# Shaping a minibinder against WhiB

How can a small protein cover exposed aromatic rings while satisfying the polar groups between them? This site on the transcriptional regulator WhiB, from Actinomycetota, mixes phenylalanine and tryptophan with charged side chains and accessible backbone. Burying a ring is generally favorable, but taking water from a polar group is costly unless a new partner replaces it.

All structures and binding outcomes here are computed predictions, and none has been measured.

Target sequence: MMWRQQAACRDSDTNIFFPDSDAQAGPALAICAECPVRDACLEFALTTNQPDGIWGGATETQRRRLRRRRRQAA

Starting binder, 87 residues: SDHLSDKEAEAIIEKILGGEDELYKEMKKFAKENPGLSQLEVMVIFSRKQVKKVEKKVKHLSLKQRAKIKSVLGMQILRFGQDIFKQ

Folding the sequences together gives this model.
Amino acid sequence: MMWRQQAACRDSDTNIFFPDSDAQAGPALAICAECPVRDACLEFALTTNQPDGIWGGATETQRRRLRRRRRQAA
Amino acid sequence: SDHLSDKEAEAIIEKILGGEDELYKEMKKFAKENPGLSQLEVMVIFSRKQVKKVEKKVKHLSLKQRAKIKSVLGMQILRFGQDIFKQ
Repeated sequence: MMWRQQAACRDSDTNIFFPDSDAQAGPALAICAECPVRDACLEFALTTNQPDGIWGGATETQRRRLRRRRRQAA
Repeated sequence: SDHLSDKEAEAIIEKILGGEDELYKEMKKFAKENPGLSQLEVMVIFSRKQVKKVEKKVKHLSLKQRAKIKSVLGMQILRFGQDIFKQ
């Protein structure tokens, strides 16, 4: 029970998180918006430089921007 | 260029790293052997180790196919970490 609330994406079909385009990311973004561990999921994806998929409510394009901002702050 | 489905990526991962149950057990053992590591650290370190093994075996695939395989594997490892470290 508790872990479902911690990771809303856990029970979802994996292919939802690999849309063909950002325009088709809506279902994944909606699931991530409910996820209480959204930030940890995003941090994992940024740290491991995930090249594909929706992670923590962020598309690949958004993660590229976030990584660039982190480099500038360092 | 070449499209790779989620199921195709999972099959490639299974062929290289073994079945999902065995990979889960390996990660759980790694976490147990390293109790000072946080959940995030376990997931990141274990992911990097597994990606290195897979990359050696998929050099013949396109960049897009390799990216899909890496991220599908990452999703499996994230889900394992959520299960291993749950209450």

Each variant is made from and compared with the working design, which is initially the starting binder and changes only when a variant outperforms it.

## 1. A67→W

Binder A67, on helix 4, rests against target P51. With tryptophan there, the variant underperforms in silico and has no reliable placement on WhiB. The indole is probably too bulky for this close approach.

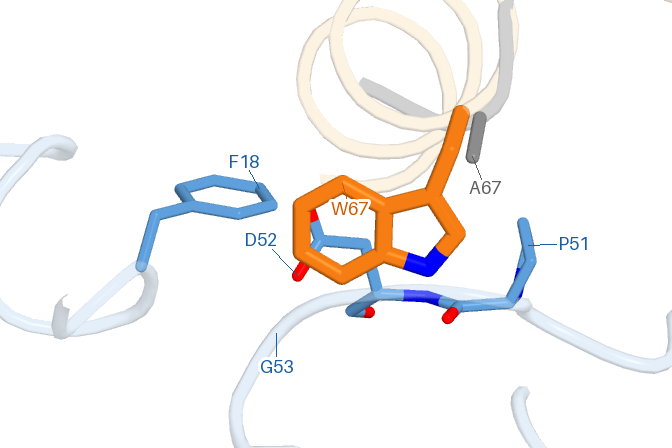
A67→W overlaid on the earlier pose near target F18, P51 and D52, with the old side chain gray, the new one orange and target residues blue. The close-ups each come from a single predicted structure, whose polar contacts are dashed; the text goes by what most predictions agree on, which may be fewer bonds.

## 2. L78→R + R79→T

On helix 4, L78 contacts target C41, F44 and W55, while R79 hydrogen-bonds to target T14 and the backbone of C9 and S12. The pair underperforms in silico, leaving the binding geometry uncertain. Putting charge against a nonpolar patch and removing hydrogen-bond donors could each contribute.

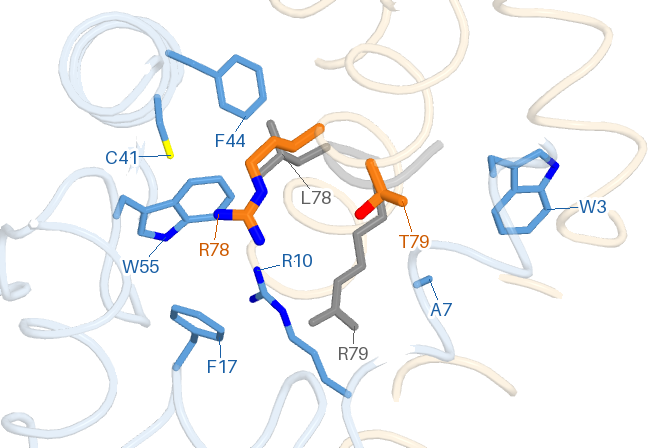
L78→R + R79→T with target R10, C41, F44 and W55.

## 3. G74→L + K86→N

G74 on helix 4 grazes target F44, Q50 and W55, and K86 in the binder's tail lies against target W3. This variant underperforms badly in silico, with no dependable pose. Leucine may crowd space that glycine leaves open, though the two mutations cannot be separated.

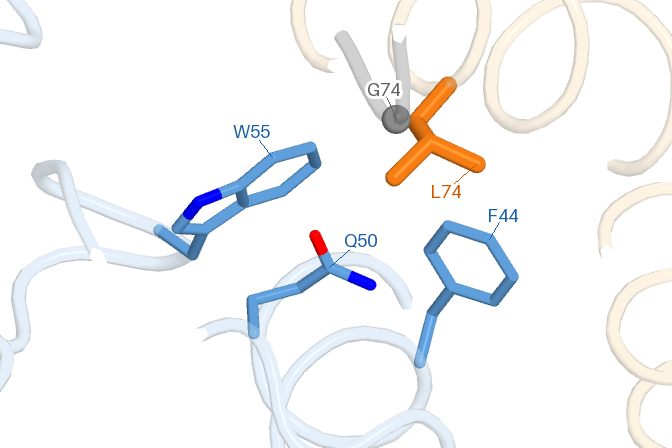
G74→L beside target F44, Q50 and W55.

## 4. S71→G + K86→N

S71 on helix 4 touches target F18 and D52 and hydrogen-bonds to Q50 and the D52 backbone; binder K86 meets target W3. In silico, the combination underperforms, and its placement is unresolved. Glycine removes a hydroxyl and may loosen the helix, but the tail mutation could also matter.

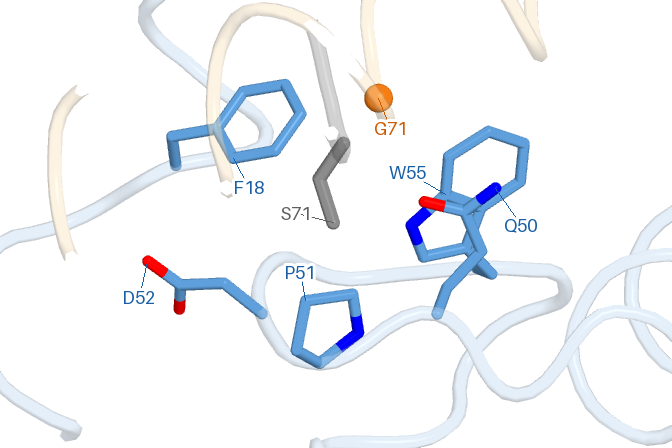
S71→G near target F18, Q50 and D52.

## 5. S47→T

S47 on helix 3 sits against target F44. Threonine underperforms by a wide margin in silico and yields no trustworthy complex. Even one added methyl group may be too much here, and β-branched residues also tend to suit helices poorly.

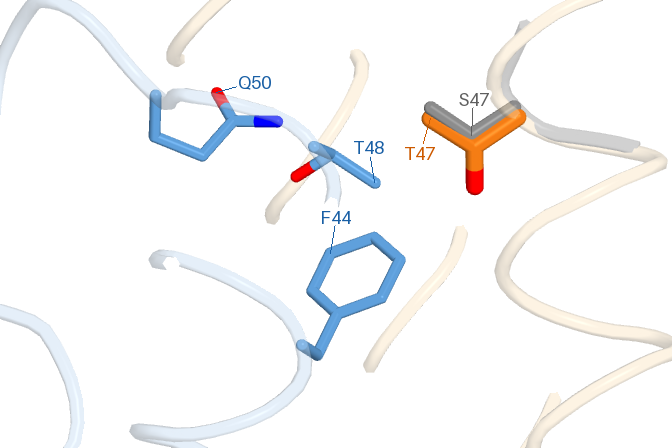
S47→T superimposed on the earlier pose, with target F44, T48 and Q50.

## 6. V44→H + K86→Y

Binder V44, on helix 3, nestles against target F44, T47 and T48, while binder K86 contacts target W3. The variant strongly underperforms in silico and cannot be placed reliably. A polar ring may fit valine's niche poorly, although tyrosine's share is unknown.

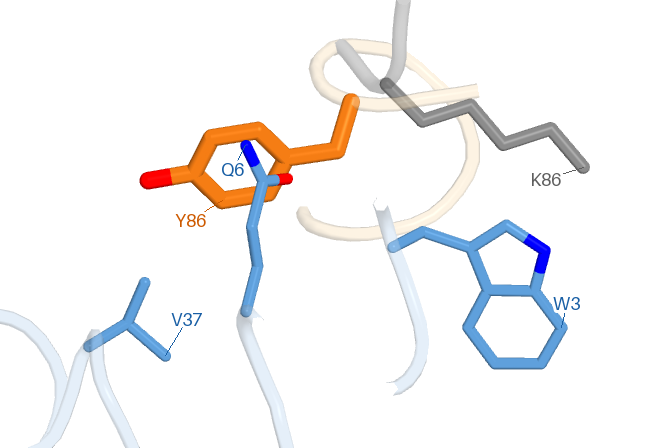
K86→Y overlaid on the earlier pose, with target W3, Q6 and V37.

## 7. S47→I

Isoleucine replaces binder S47, the neighbor of target F44. It underperforms heavily in silico, with no settled pose. As with threonine, size and β-branching plausibly outweigh any benefit of more nonpolar surface beside the ring.

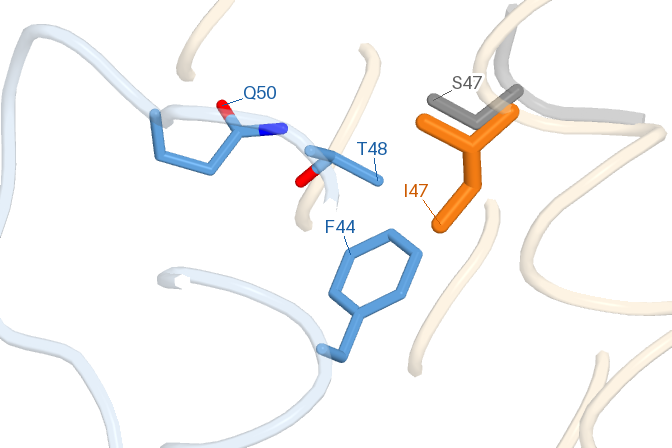
S47→I laid onto the earlier pose beside target F44, T48 and Q50.

## 8. V44→R

This mutation changes only binder V44, which contacts target F44, T47 and T48. In silico, arginine underperforms severely, and its contacts are uncertain. Alongside the histidine variant, this suggests a preference for a compact, nonpolar side chain.

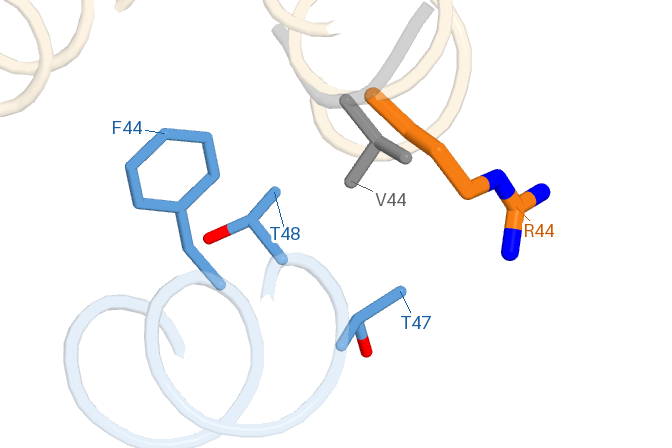
V44→R overlaid on the earlier pose, with target F44, T47 and T48.

## 9. R79→H

Binder R79 hydrogen-bonds to target T14 and the backbone of C9 and S12. Histidine outperforms it in silico and enters the working design.

H79 lies against target W3, C9 and R10. Elsewhere, binder Y24 gains contact with target M2, and binder M75 loses target F17. A compact, mostly neutral ring may suit the surroundings of the target's positive R10 better than another arginine does.

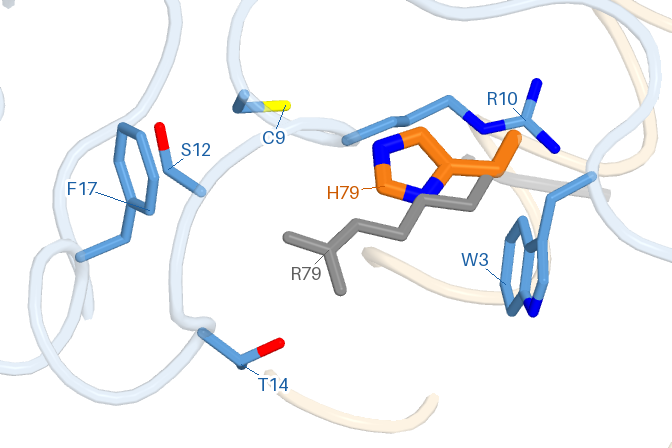
R79→H among target W3, C9, R10, S12 and T14.

## 10. S71→L

Binder S71 fits against target F18 and D52, bonding to Q50 and the D52 backbone. The leucine variant greatly underperforms in silico and lacks a credible pose. Leucine adds bulk and, like glycine, has no hydroxyl, suggesting that this position needs a small hydrogen-bonding group.

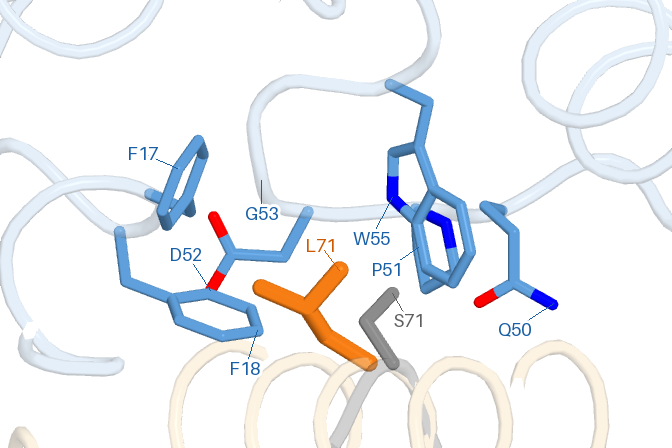
S71→L superimposed on the earlier pose near target F18, Q50, D52 and W55.

## 11. L78→F + K86→N

Binder L78 contacts target C41, F44 and W55, while binder K86 now only brushes target Q5. The pair outperforms in silico, and both mutations carry forward.

F78 keeps target C41 and F44 and trades W55 for V37 and A40. Binder N86 has no consistent partner, and binder Y24 loses target M2. The ring plausibly fills this nonpolar patch better, but neither mutation is tested alone.

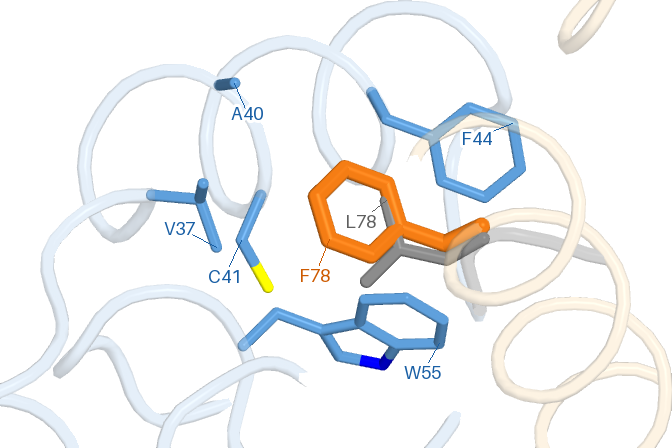
L78→F against target V37, A40, C41, F44 and W55.

## 12. F78→D

Binder F78 covers target V37, A40, C41 and F44. Aspartate underperforms drastically in silico, giving no reliable arrangement. As with the earlier arginine here, burying a charge on nonpolar surface is a likely cost.

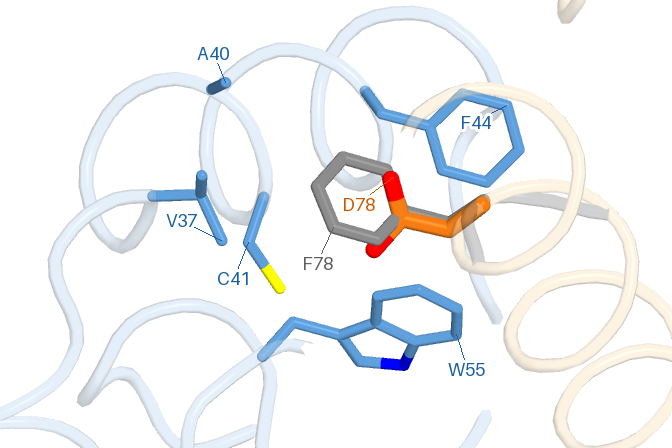
F78→D laid onto the earlier pose, with target V37, A40, C41 and F44.

## 13. D83→L

In the working design, D83 on helix 4 touches target W3 and hydrogen-bonds to the R4 backbone. In silico, leucine underperforms by a large margin, with its placement in doubt. Its side chain cannot accept a hydrogen bond, which probably matters at this polar edge.

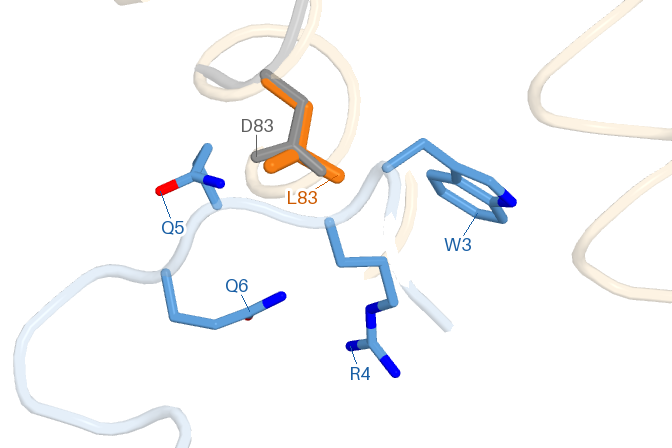
D83→L overlaid on the earlier pose near target W3, R4, Q5 and Q6.

## 14. M75→A + F78→L

M75 on helix 4 contacts target F18 and W55, and binder F78 meets target V37, A40, C41 and F44. Together the mutations underperform sharply in silico.

The binder adopts a different pose, where A75 skims target Q50 and L78 touches target W3. Shrinking both side chains may leave too little nonpolar bulk to hold the original orientation.

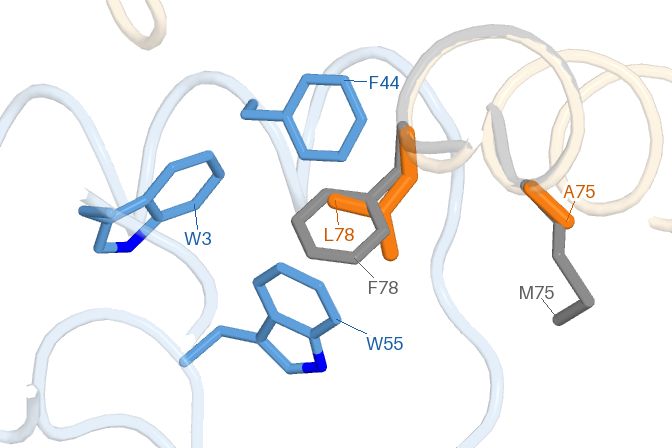
M75→A + F78→L, with the old binder laid onto the new pose near target W3, F44 and W55.

## 15. K68→L

K68 on helix 4 lies along target F18. Leucine strongly underperforms in silico, and no dependable complex emerges. The contacts do not explain this, since leucine could also pack against a ring.

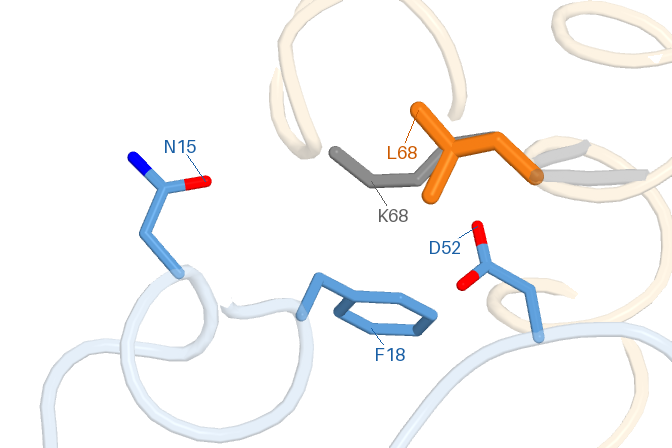
K68→L superimposed on the earlier pose, with target N15, F18 and D52.

## 16. E20→N

E20 on helix 2 forms a salt bridge with target R4. The asparagine variant outperforms in silico and becomes the working design.

N20 makes no lasting target contact, but binder N86 gains a hydrogen bond to the backbone of target Q5. Releasing R4 might let that target loop settle differently, though the contacts leave the cause unclear.

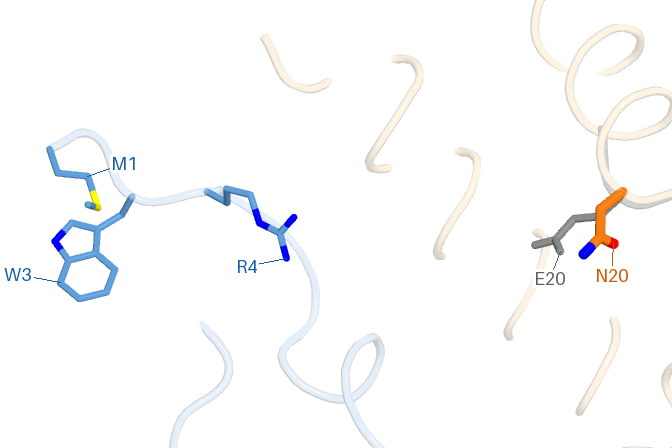
E20→N near target M1, W3 and R4.

## 17. D6→V

D6 on helix 1 touches target T14 and N15, hydrogen-bonds to N15, and sits near the target's negative D13. In silico, valine outperforms aspartate and is kept.

V6 still meets target T14 and N15 and now reaches F18. Relief of charge repulsion and added nonpolar contact probably outweigh the lost hydrogen bond.

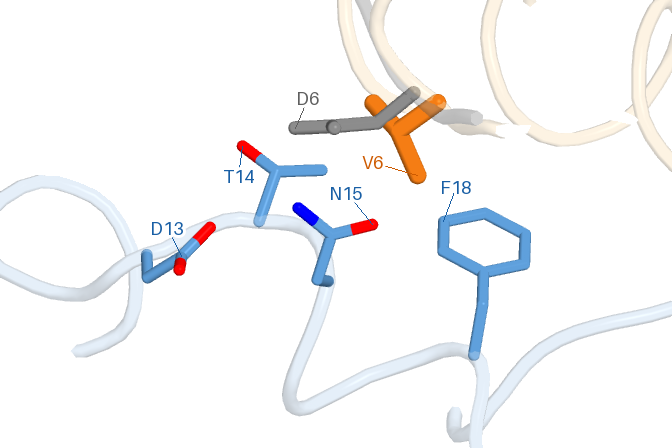
D6→V beside target D13, T14, N15 and F18.

## 18. Q87→D

Q87, at the binder's C terminus, makes only glancing contact with target R4. Aspartate performs about equally in silico and is not adopted.

D87 finds no stable partner, although binder H79 gains a backbone hydrogen bond to target R10. The terminus may be too mobile to sustain a salt bridge.

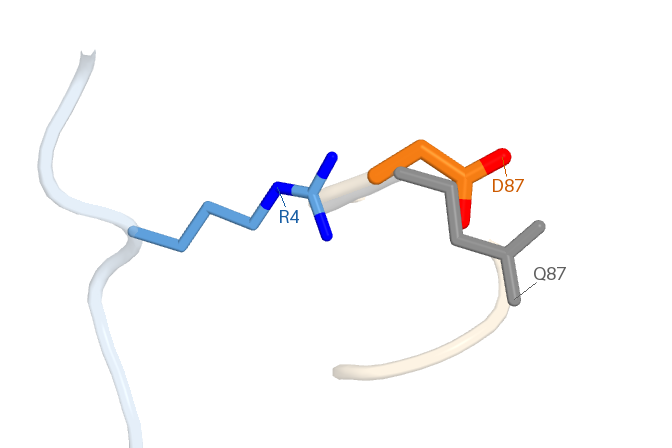
Q87→D with target R4.

## 19. M75→F

Binder M75 rests on target F18 and W55. Phenylalanine roughly matches it in silico, so methionine stays.

F75 keeps both contacts and adds target C9, T14 and F17, while binder K70 gains hydrogen bonds to the backbone of target T48 and N49. Either large nonpolar side chain seems sufficient, and the broader contact brings no clear predicted advantage.

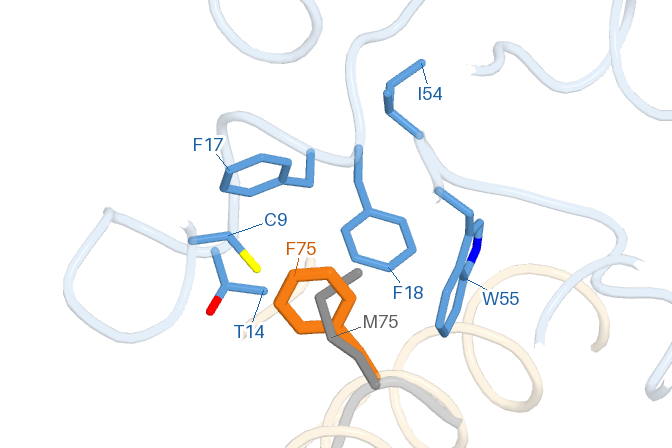
M75→F among target C9, T14, F17, F18 and W55.

## What WhiB asks of a binder

The best design is variant 17, carrying D6→V + E20→N + L78→F + R79→H + K86→N. It far outperforms the start in silico, and its interface is predicted with confidence.

Final sequence: SDHLSVKEAEAIIEKILGGNDELYKEMKKFAKENPGLSQLEVMVIFSRKQVKKVEKKVKHLSLKQRAKIKSVLGMQIFHFGQDIFNQ

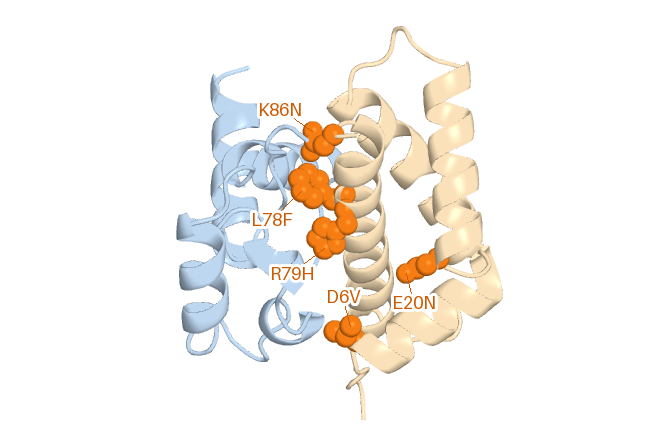
The final complex, with the target pale blue, the binder pale orange and side chains that differ from the start as orange spheres.

The predictions favor an interface carried by binder helix 4, with large nonpolar side chains at its center: methionine or phenylalanine at 75 against target F18 and W55, and phenylalanine at 78 over target V37, A40, C41 and F44. Helix 3 adds to the cover of target F44, with compact valine favored at binder position 44 and serine at 47. Small residues also appear to suit binder position 67 and, less certainly, 74.

Around this center, the models favor specific polar partners: serine at 71 for target Q50 and the D52 backbone, histidine at 79 beside target C9 and R10, and aspartate at 83, which pairs with target R10 in the final complex. They prefer lysine to leucine at binder position 68, asparagine to glutamate at 20, and valine to aspartate at 6.

For predicted binding, the things to avoid are bulk at close approaches, charge on the nonpolar patch, an acid beside target D13, and shrinking binder positions 75 and 78 together.